The only arginine in this site on rubrerythrin, a protein from Bacillota, stands at the end of a helix, with a loop nearby and a long helical face stretching away from it. The binder is a 68-residue minibinder with three helices.

Target sequence: MTQEEYAAILKLAIANEADAYEFYKGVSERAADTVIQKMFSQLAAEEQGHQKLLAGFLAGNCTSLHFHESADYKISETVDKPKLSLSMKPADAIALAMKNEEEAMNMYADFANASADPGQKKIFQELSAMEKNHKTKLEEYYVNIAYAEVW

Starting binder: DDDDNDDYIDFDEEEFEKLRRRFYFISKIKQEFKEIFAPSDNPDDDKSSSKRRRFIRTVLEEIDAARQ

Backbone model:
């Protein structure tokens, strides 16, 4: 991966994080359920943190990442991706978020596999792990919603 | 207060259209990345090199402008 390709990939990653931020912020501002409000507000803040981190890498800063590895329940892989729509059921918004996090996790893994530099590869591996954590949080809540109507 | 049925998430129409366009645009660029950087038996293909230059130009020079 050339230096230009690395810069382009970082810009793509920043744009992807910005879109995730806007979606999560939009959900948090419009959801009636306070649990959903707080969860999406926290996710939005974390995606904004990812934007700052990536901007630092684009500017040439070297920063060590520390991240807790999350369990992967692999629930999002069993769910069809809902379309983004003007009016969304909470379950569909969470499913879309869950699928977007799965795609981001895979995108960063693909970036890592394309990276020849060990430092750049590690950065993308850690970002993939951070998105996996978001995926797992959303999966936990999705299961709670999906099974609340069984009784 | 039992209004669970009214908990739909309703986006403002202008914000929804911005999100939809941005999601679509970024999805196309992500797909381009996968096609350009996929493993290939023909690494020196002129078409592959041309696609890589276009990808770099699109992202480095146009991504912010295209998303405004």
């Amino acid at each position: 991966m050339t230096q230009e390709e690395y810069a382009a990939i970082l810009k793509l990653a920043i744009a992807n994080e910005a879109d995730a931020y806007e979606f999560y912020k939009g959900v948090s501002e419009r959801a009636a359920d306070t649990v959903i409000q707080k969860m999406f507000s926290q996710l939005a803040a974390e995606e904004q943190g990812h934007q700052k981190l990536l901007a630092g890498f684009l500017a040439g800063n070297c920063t060590s990442l520390h991240f807790h590895e999350s369990a992967d329940y692999k629930i999002s892989e069993t769910v069809d991706k809902p379309k983004l729509s003007l009016s969304m059921k909470p379950a569909d918004a969470i499913a879309l978020a869950m699928k977007n996090e799965e795609e981001a996790m895979n995108m960063y893994a693909d970036f890592a596999n394309a990276s020849a530099d060990p430092g750049q590869k590690k950065i993308f591996q850690e970002l993939s792990a951070m998105e996996k954590n978001h995926k797992t949080k959303l999966e936990e809540y999705y299961v709670n919603i999906a099974y609340a109507e069984v009784w | 207060d039992d209004d669970d049925n009214d908990d739909y998430i309703d986006f403002d129409e202008e914000e929804f259209e911005k999100l939809r366009r941005r999601f679509y645009f970024i999805s196309k660029i992500k797909q381009e990345f996968k096609e350009i950087f996929a493993p290939s038996d023909n690494p020196d293909d002129d078409k592959s090199s041309s696609k890589r230059r276009r990808f770099i130009r699109t992202v480095l020079e146009e991504i912010d402008a295209a998303r405004q």

All structures and outcomes here are computed: a prediction of the interface, with no experiment behind it, decides how each design ranks.

At the start, the loop after the binder's first helix runs beside target residues 86–89 and passes that arginine, R30. The binder's second and third helices lie on the helical face. Each round makes substitutions in the working design, the best so far, and is compared with it.

## Round 1

D7G, I56T and V59R change the binder's first and third helices. D7 rests on target P90, I56 on target E4 and E5, and V59 on target A8.

The variant ranks far lower, and no reliable pose emerges. A long, charged arginine may fit poorly against a small alanine, though the more polar threonine or the flexible glycine could also contribute.

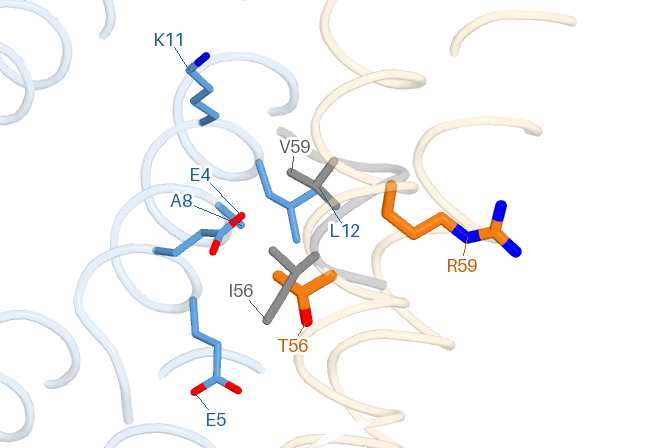
I56T and V59R near target E4, E5, A8 and L12, with old side chains in gray, new ones in orange and target residues in blue. These views use one predicted model apiece and draw its polar contacts as dashes; the text counts only contacts that most of the models share.

## Round 2

Next come F11L, E15N and F33W. Binder F11 lies among target F23, G26, R30, L86 and M88, with a backbone hydrogen bond to L86. E15 forms a salt bridge with target R30 but sits near the like-charged E29. F33 touches target I9, D110 and F111.

This combination falls far below the working design and cannot be placed with confidence. A smaller loop residue, a lost charge and a bulkier ring arrive together, so the cause is unresolved.

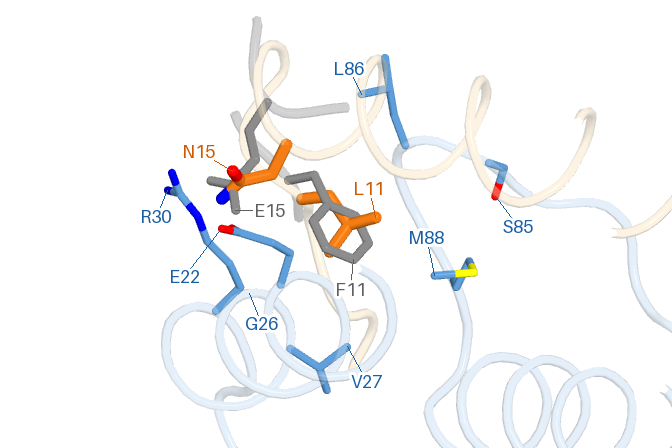
F11L and E15N near target G26, R30, L86 and M88.

## Round 3

K30F is paired with D45S. In the second helix, K30 lies against target L12 and M107 and hydrogen-bonds to N16; D45 has no steady contact.

The pair ranks lower. F30 meets target E103, A104 and M107 but cannot reproduce the lysine's hydrogen bond, a plausible cost. Binder I26 also slips off target L12 and A15.

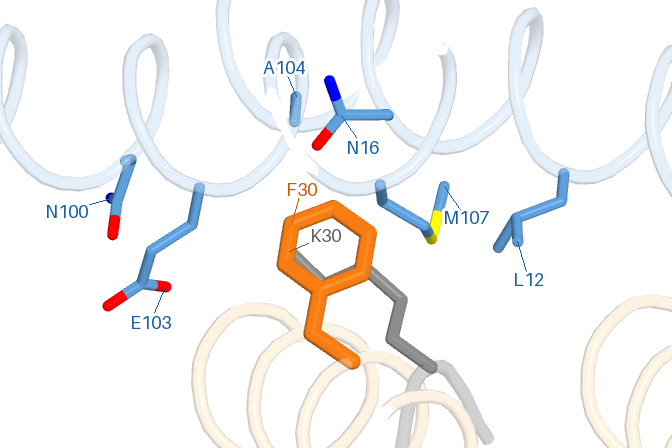
K30F among target L12, N16, E103 and M107.

## Round 4

Here K30F, replacing the lysine that bonds to target N16, comes with I26V. Binder I26 covers target L12, A15 and N16.

Again the ranking is lower. V26 keeps only N16 and F30 only M107, so both leave target L12. Farther away, binder F11 loses its packing on target L86 and M88, suggesting a wider loosening.

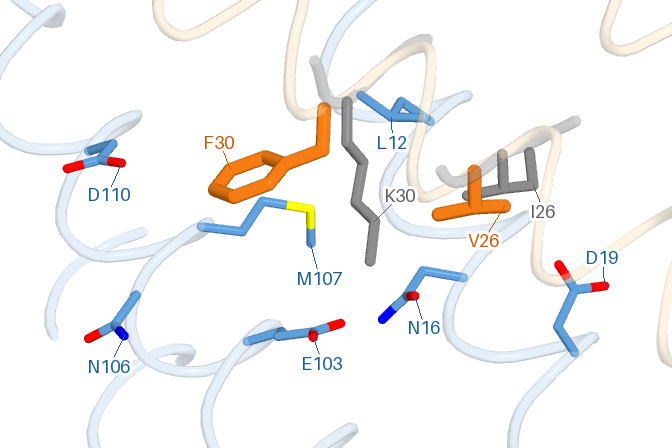
K30F and I26V near target L12, N16 and M107.

## Round 5

K30F now accompanies I63L. K30 spans target L12, N16 and M107, while I63, in the third helix, sits on target L12 and A15.

This too ranks lower, although F30 touches the same residues as the lysine and L63 adds target K11. With K30F common to three declines, the likeliest reading is that ring packing does not make up for the polar contact in this version of the binder.

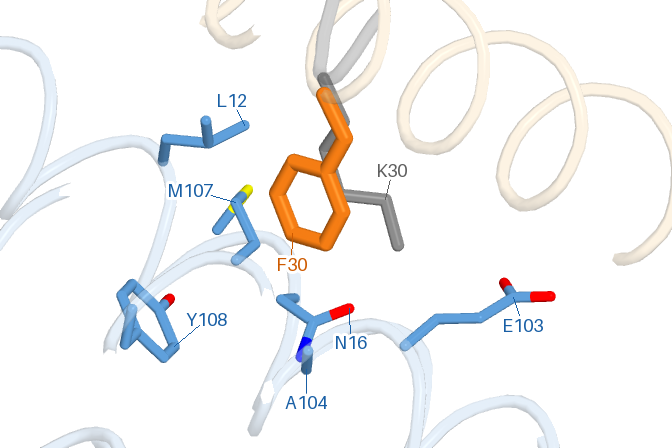
K30F beside target L12, N16 and M107.

## Round 6

The substitutions are Y8Q, F33L and R67K. Binder Y8 lies along target S87, M88 and K89, and F33 against target I9, D110 and F111. R67 touches target A15 and forms a salt bridge with D19.

The design ranks far lower, with no dependable pose. Lysine preserves the charge at 67, so the loss of broad aromatic surfaces at 8 and 33 looks the more likely cause.

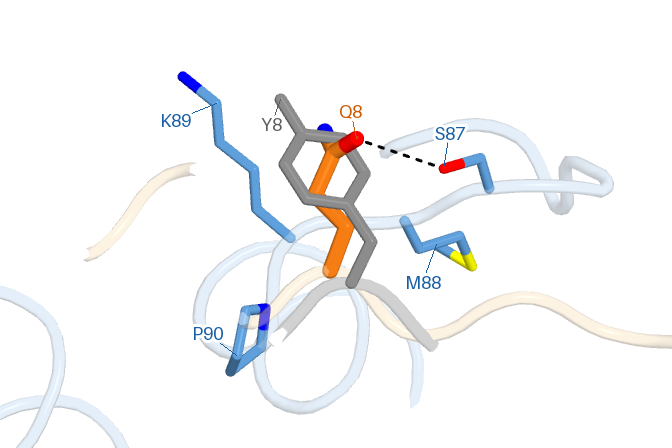
Y8Q beside target S87, M88, K89 and P90.

## Round 7

D2E and D10T are combined with I26V. Binder D2 has no steady contact, D10 hydrogen-bonds to target S87 and through its backbone to R30, and I26 covers target L12, A15 and N16.

The result ranks higher and becomes the working design, with all three substitutions carried forward. E2 stays out of contact, T10 keeps the hydrogen bonds, and V26 retains A15 and N16. Threonine's branched side chain may favor an extended loop, but the contacts themselves do not explain the gain.

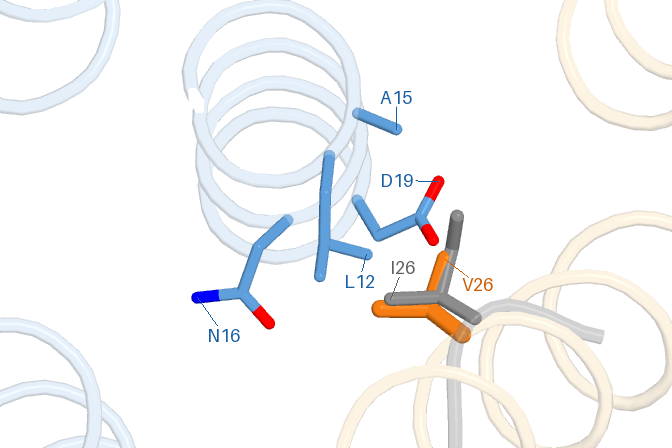
I26V near target L12, A15, N16 and D19.

## Round 8

This round makes F16Q, I56D and R67V. Binder F16 rests on target L84, S85 and L86, I56 on target E4, E5 and A8, and R67 on target A15.

The ranking drops a long way, and the pose is uncertain. Aspartate at 56 would face the target's glutamates, inviting repulsion, while glutamine at 16 would offer its leucines less nonpolar cover. Neither effect can be separated from shortening residue 67.

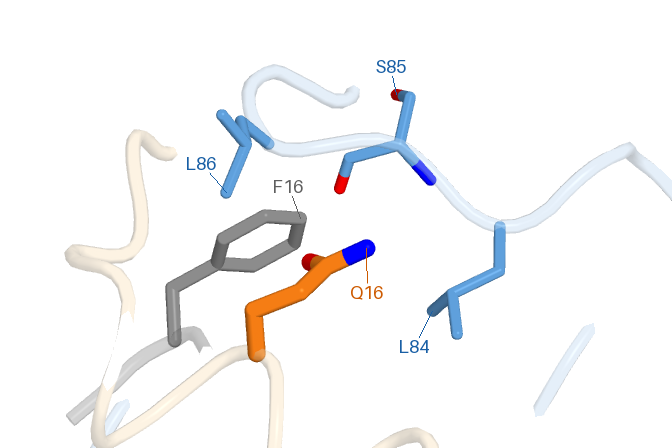
F16Q beside target L84, S85 and L86.

## Round 9

R53S, I56V and R67Y all fall in the third helix. R53 has no steady contact, I56 meets target E4, E5 and A8, and R67 touches target A15.

Together they rank higher, and all enter the working design. V56 keeps the isoleucine's partners and S53 stays clear of the target. Y67 spreads over target A15, A18 and D19 and hydrogen-bonds to D19. A ring on exposed alanines, with a hydroxyl for the neighboring acid, is the most evident explanation, though it is not tested alone.

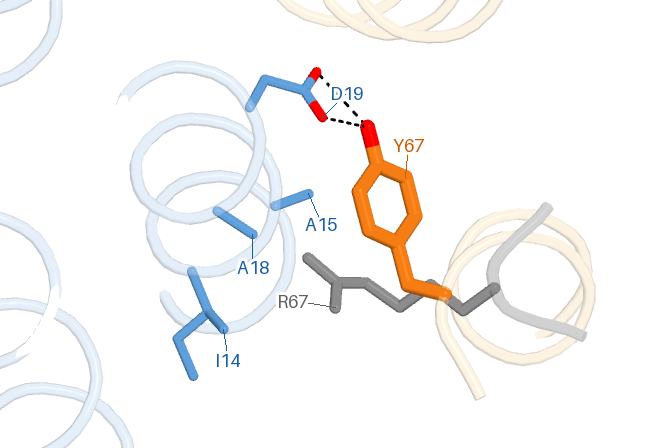
R67Y near target A15, A18 and D19.

## Round 10

F16Y adds a hydroxyl to the ring on target L84, S85 and L86. K34L replaces a lysine that only grazes target D110.

The ranking is essentially unchanged, so neither is kept. Y16 has the same partners as before, and L34 settles against D110. Leucine has little to offer an acidic side chain, which may be why this closer contact brings no visible benefit.

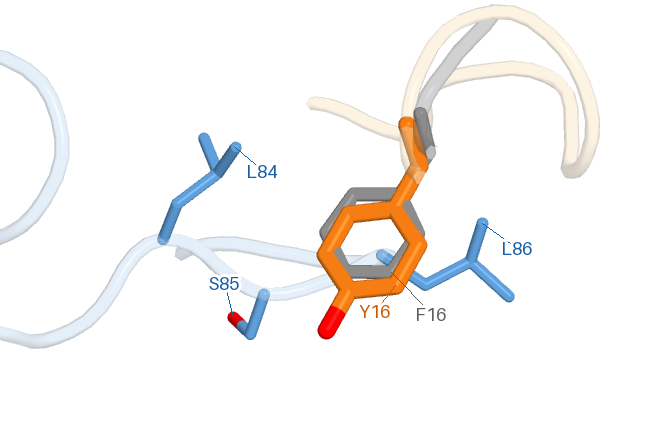
F16Y against target L84, S85 and L86.

## Round 11

I29F, F33Y and Y67V are tried together. Binder I29 touches target L12, F33 meets target I9, D110 and F111, and Y67 covers target A15, A18 and D19, bonding to the last.

This variant ranks far lower. F29 extends to target M107 and F111, while Y33 hydrogen-bonds to D110 but leaves I9. V67 scarcely reaches A15. Losing the tyrosine's grip probably matters, and the enlarged residues at 29 and 33 may also shift the second helix.

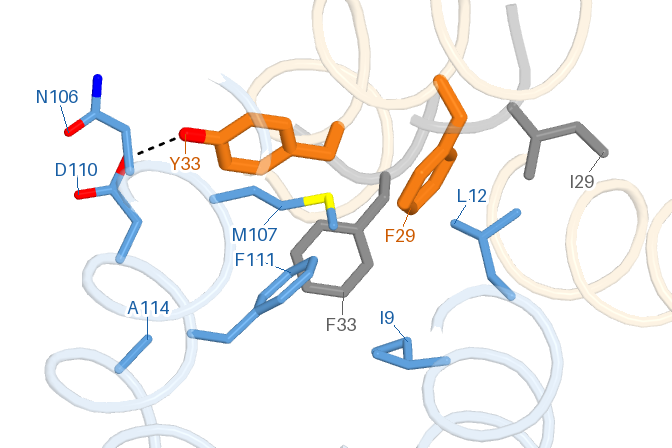
F33Y and I29F among target I9, L12, M107, D110 and F111.

## Round 12

The changes are Y8W, D12N and R52K. Binder Y8 lies along target S87, M88 and K89, D12 brushes target R30 and L86, and R52 touches target E5.

The variant ranks level with the working design and is set aside. Each new residue keeps its predecessor's partners. The target loop seems to have room for a larger ring at 8 without rewarding it.

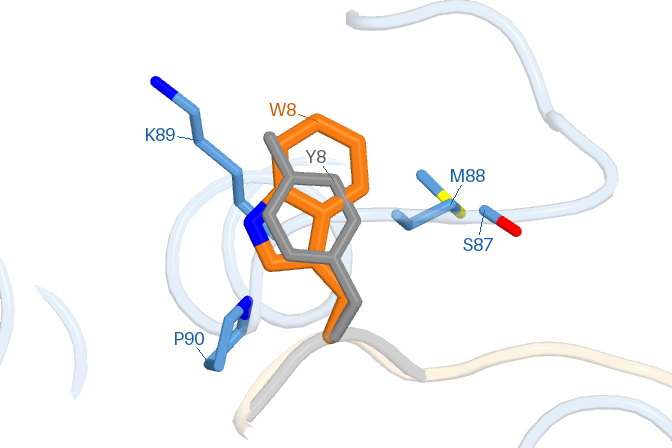
Y8W along target S87, M88 and K89.

## Round 13

Y8F, F11L and K30F come together. Y8 rests on target residues 87–89, and F11 on target F23, G26, V27, R30 and L86. K30 touches target L12 and M107, bonds to N16 and now forms a salt bridge with E103.

There is no appreciable change in rank, and the working design stays. F8 keeps its contacts. L11 touches G26 and M88 and preserves the backbone bond to L86, so F11L alone may not account for round 2. F30 lies on target M107, D110 and F111. That packing could offset its lost polar contacts here; the earlier cost of K30F appears to depend on context.

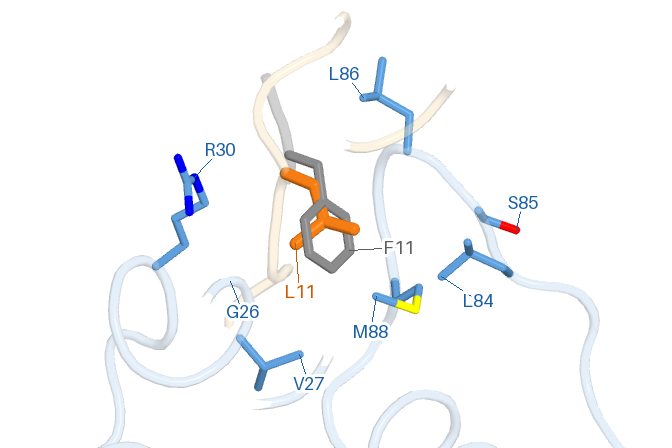
F11L near target G26, R30, L86 and M88.

## Round 14

F23M and I29Q alter the second helix. Binder F23 touches target D19, F23 and L84, and I29 touches target L12.

The pair ranks higher, and both join the working design. M23 keeps only D19, while Q29 still lies on L12. Binder V26 regains target L12, and L60 gains target A8. More flexible side chains may let the helices seat better, but the contacts offer only a partial explanation.

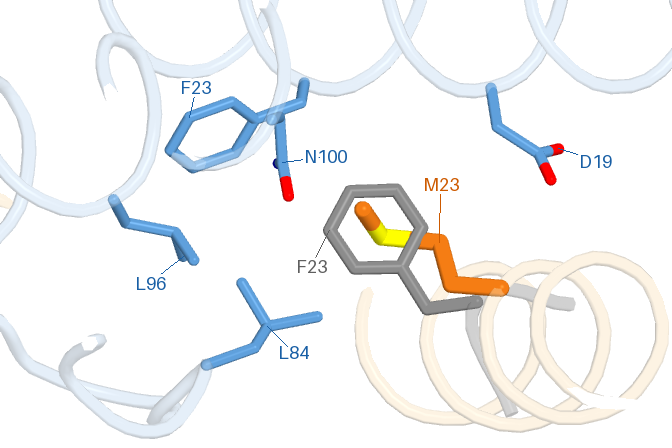
F23M near target D19, F23 and L84.

## Round 15

This round combines Y8F, F16Y and F37L. Y8 and F16 lie along the target loop, at residues 87–89 and 84–86 respectively, and F37 rests on target E5.

The design ranks lower. F8 and Y16 keep their partners, and Y16 adds a hydrogen bond to the backbone of target L84. L37 leaves E5 for target D110 and A114. Since Y8F and F16Y have each appeared in a level result, suspicion falls on losing the ring at 37.

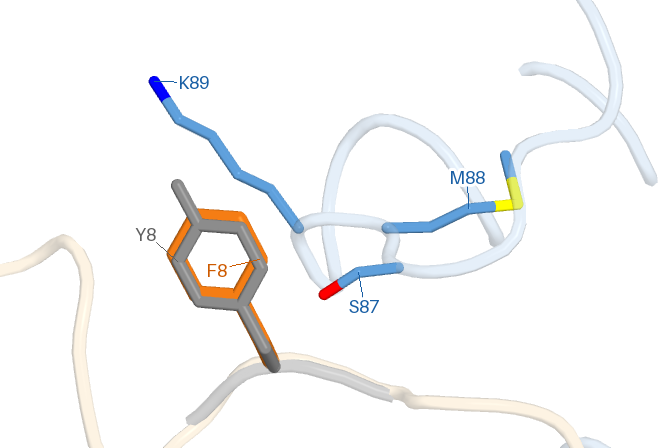
Y8F beside target S87, M88 and K89.

## Round 16

D12K, E15D and F37Y are next. Binder D12 lightly touches target R30 and L86, E15 forms a salt bridge with R30, and F37 sits on target E5.

The two designs rank about the same, and nothing is carried forward. K12 stays marginal despite the reversed charge, D15 keeps the salt bridge, and Y37 adds a hydrogen bond to E5. Keeping an acid at 15 and a ring at 37 may be sufficient.

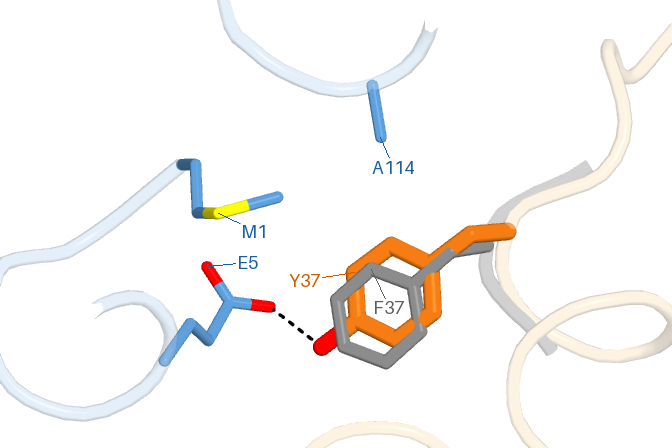
F37Y near target M1, E5 and A114.

## Round 17

Y8L and F33L are joined by V56I. Y8 spans target residues 87–89, F33 meets target I9, D110, F111 and A114, and V56 touches target E4, E5 and A8.

The outcome is a far lower ranking. L8 keeps only K89, L33 only I9 and F111, and I56 loses A8. Isoleucine served at 56 in earlier working designs, so the reduced reach of the leucines seems the larger problem, echoing round 6.

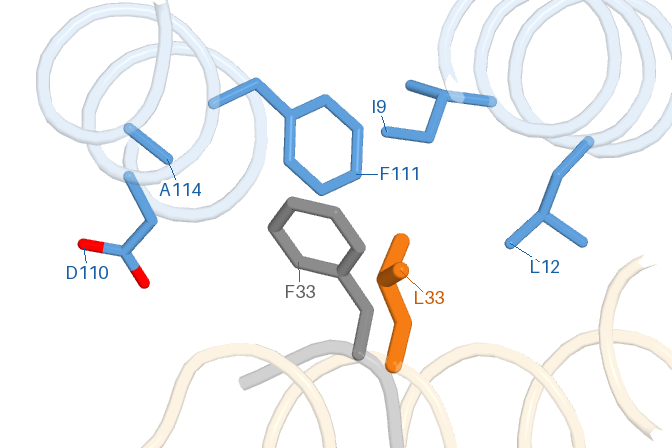
F33L among target I9, D110, F111 and A114.

## Round 18

The substitutions are F16Y, R20D and V59R. Binder F16 covers target residues 84–86, R20 just reaches target L84, and V59 sits on target A8 and L12.

These rank far lower. Y16 and D20 touch much the same residues as before, but R59 has no steady contact, and binder V26 and I63 lose target L12 and A15 respectively. As in round 1, arginine seems ill suited to this nonpolar spot, although the charge reversal at 20 may contribute.

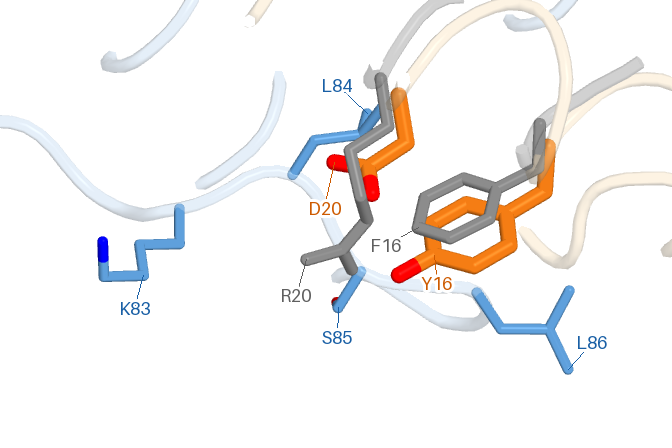
F16Y and R20D near target K83, L84, S85 and L86.

## Round 19

R20W, R22Y and Y67M are made together. R20 and R22 skim target L84 and D19 respectively, while Y67 covers target A15, A18 and D19 and bonds to D19.

The variant ranks lower and is not kept. W20 and Y22 make fuller contact with L84 and D19, but M67 retains only A15. The new rings apparently fail to compensate for the tyrosine's lost packing and hydrogen bond.

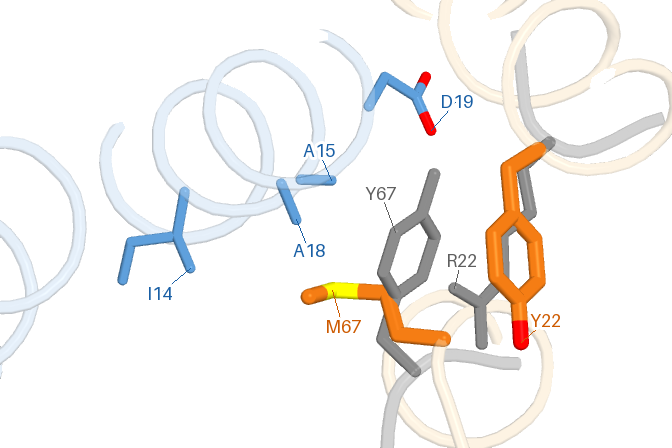
Y67M and R22Y near target A15, A18 and D19.

## The resulting design

The best design is the one from round 14, carrying D2E, D10T, F23M, I26V, I29Q, R53S, I56V and R67Y. It ranks far higher than the start, and its interface is predicted with confidence.

Final binder: DEDDNDDYITFDEEEFEKLRRRMYFVSKQKQEFKEIFAPSDNPDDDKSSSKRSRFVRTVLEEIDAAYQ

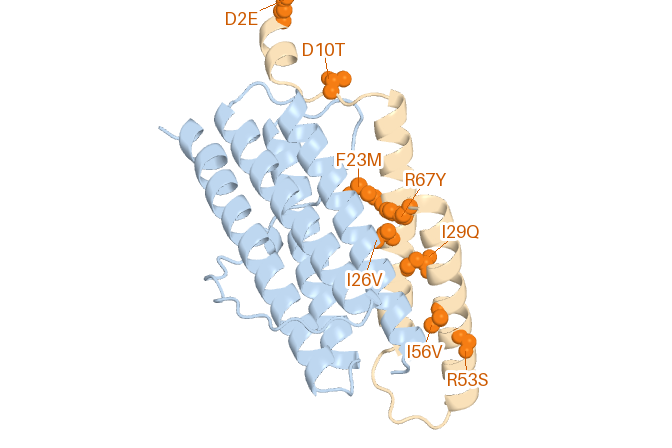
The final complex, with the target in pale blue, the binder in pale orange and side chains that differ from the start as orange spheres.

## What the target wants

Because substitutions always come in groups, each preference is an inference. Along target residues 84–89, the predictions favor aromatic rings at binder positions 8 and 16, and a loop whose backbone at 9 and 11 bonds to target M88 and L86. Position 11 accepts phenylalanine or, in one setting, leucine. Target R30 is met by the backbone of T10 and an acid at 15.

On the helical face, they favor compact nonpolar residues at binder 26, 56, 59 and 63, covering target A8, L12 and A15, with flexible methionine and glutamine at 23 and 29. Lysine at 30 suits target N16 and E103, though phenylalanine is tolerated in one combination. Phenylalanine at 33 against target I9 and F111, a ring at 37 on target E5, and tyrosine at 67 across target A15, A18 and D19 complete the preferred surface.

The predictions argue against arginine at 59, an acid at 56, nonaromatic residues at 8 or 67, and replacing F33, since every variant that changes it ranks far lower. An added contact or hydrogen bond does not by itself improve predicted binding.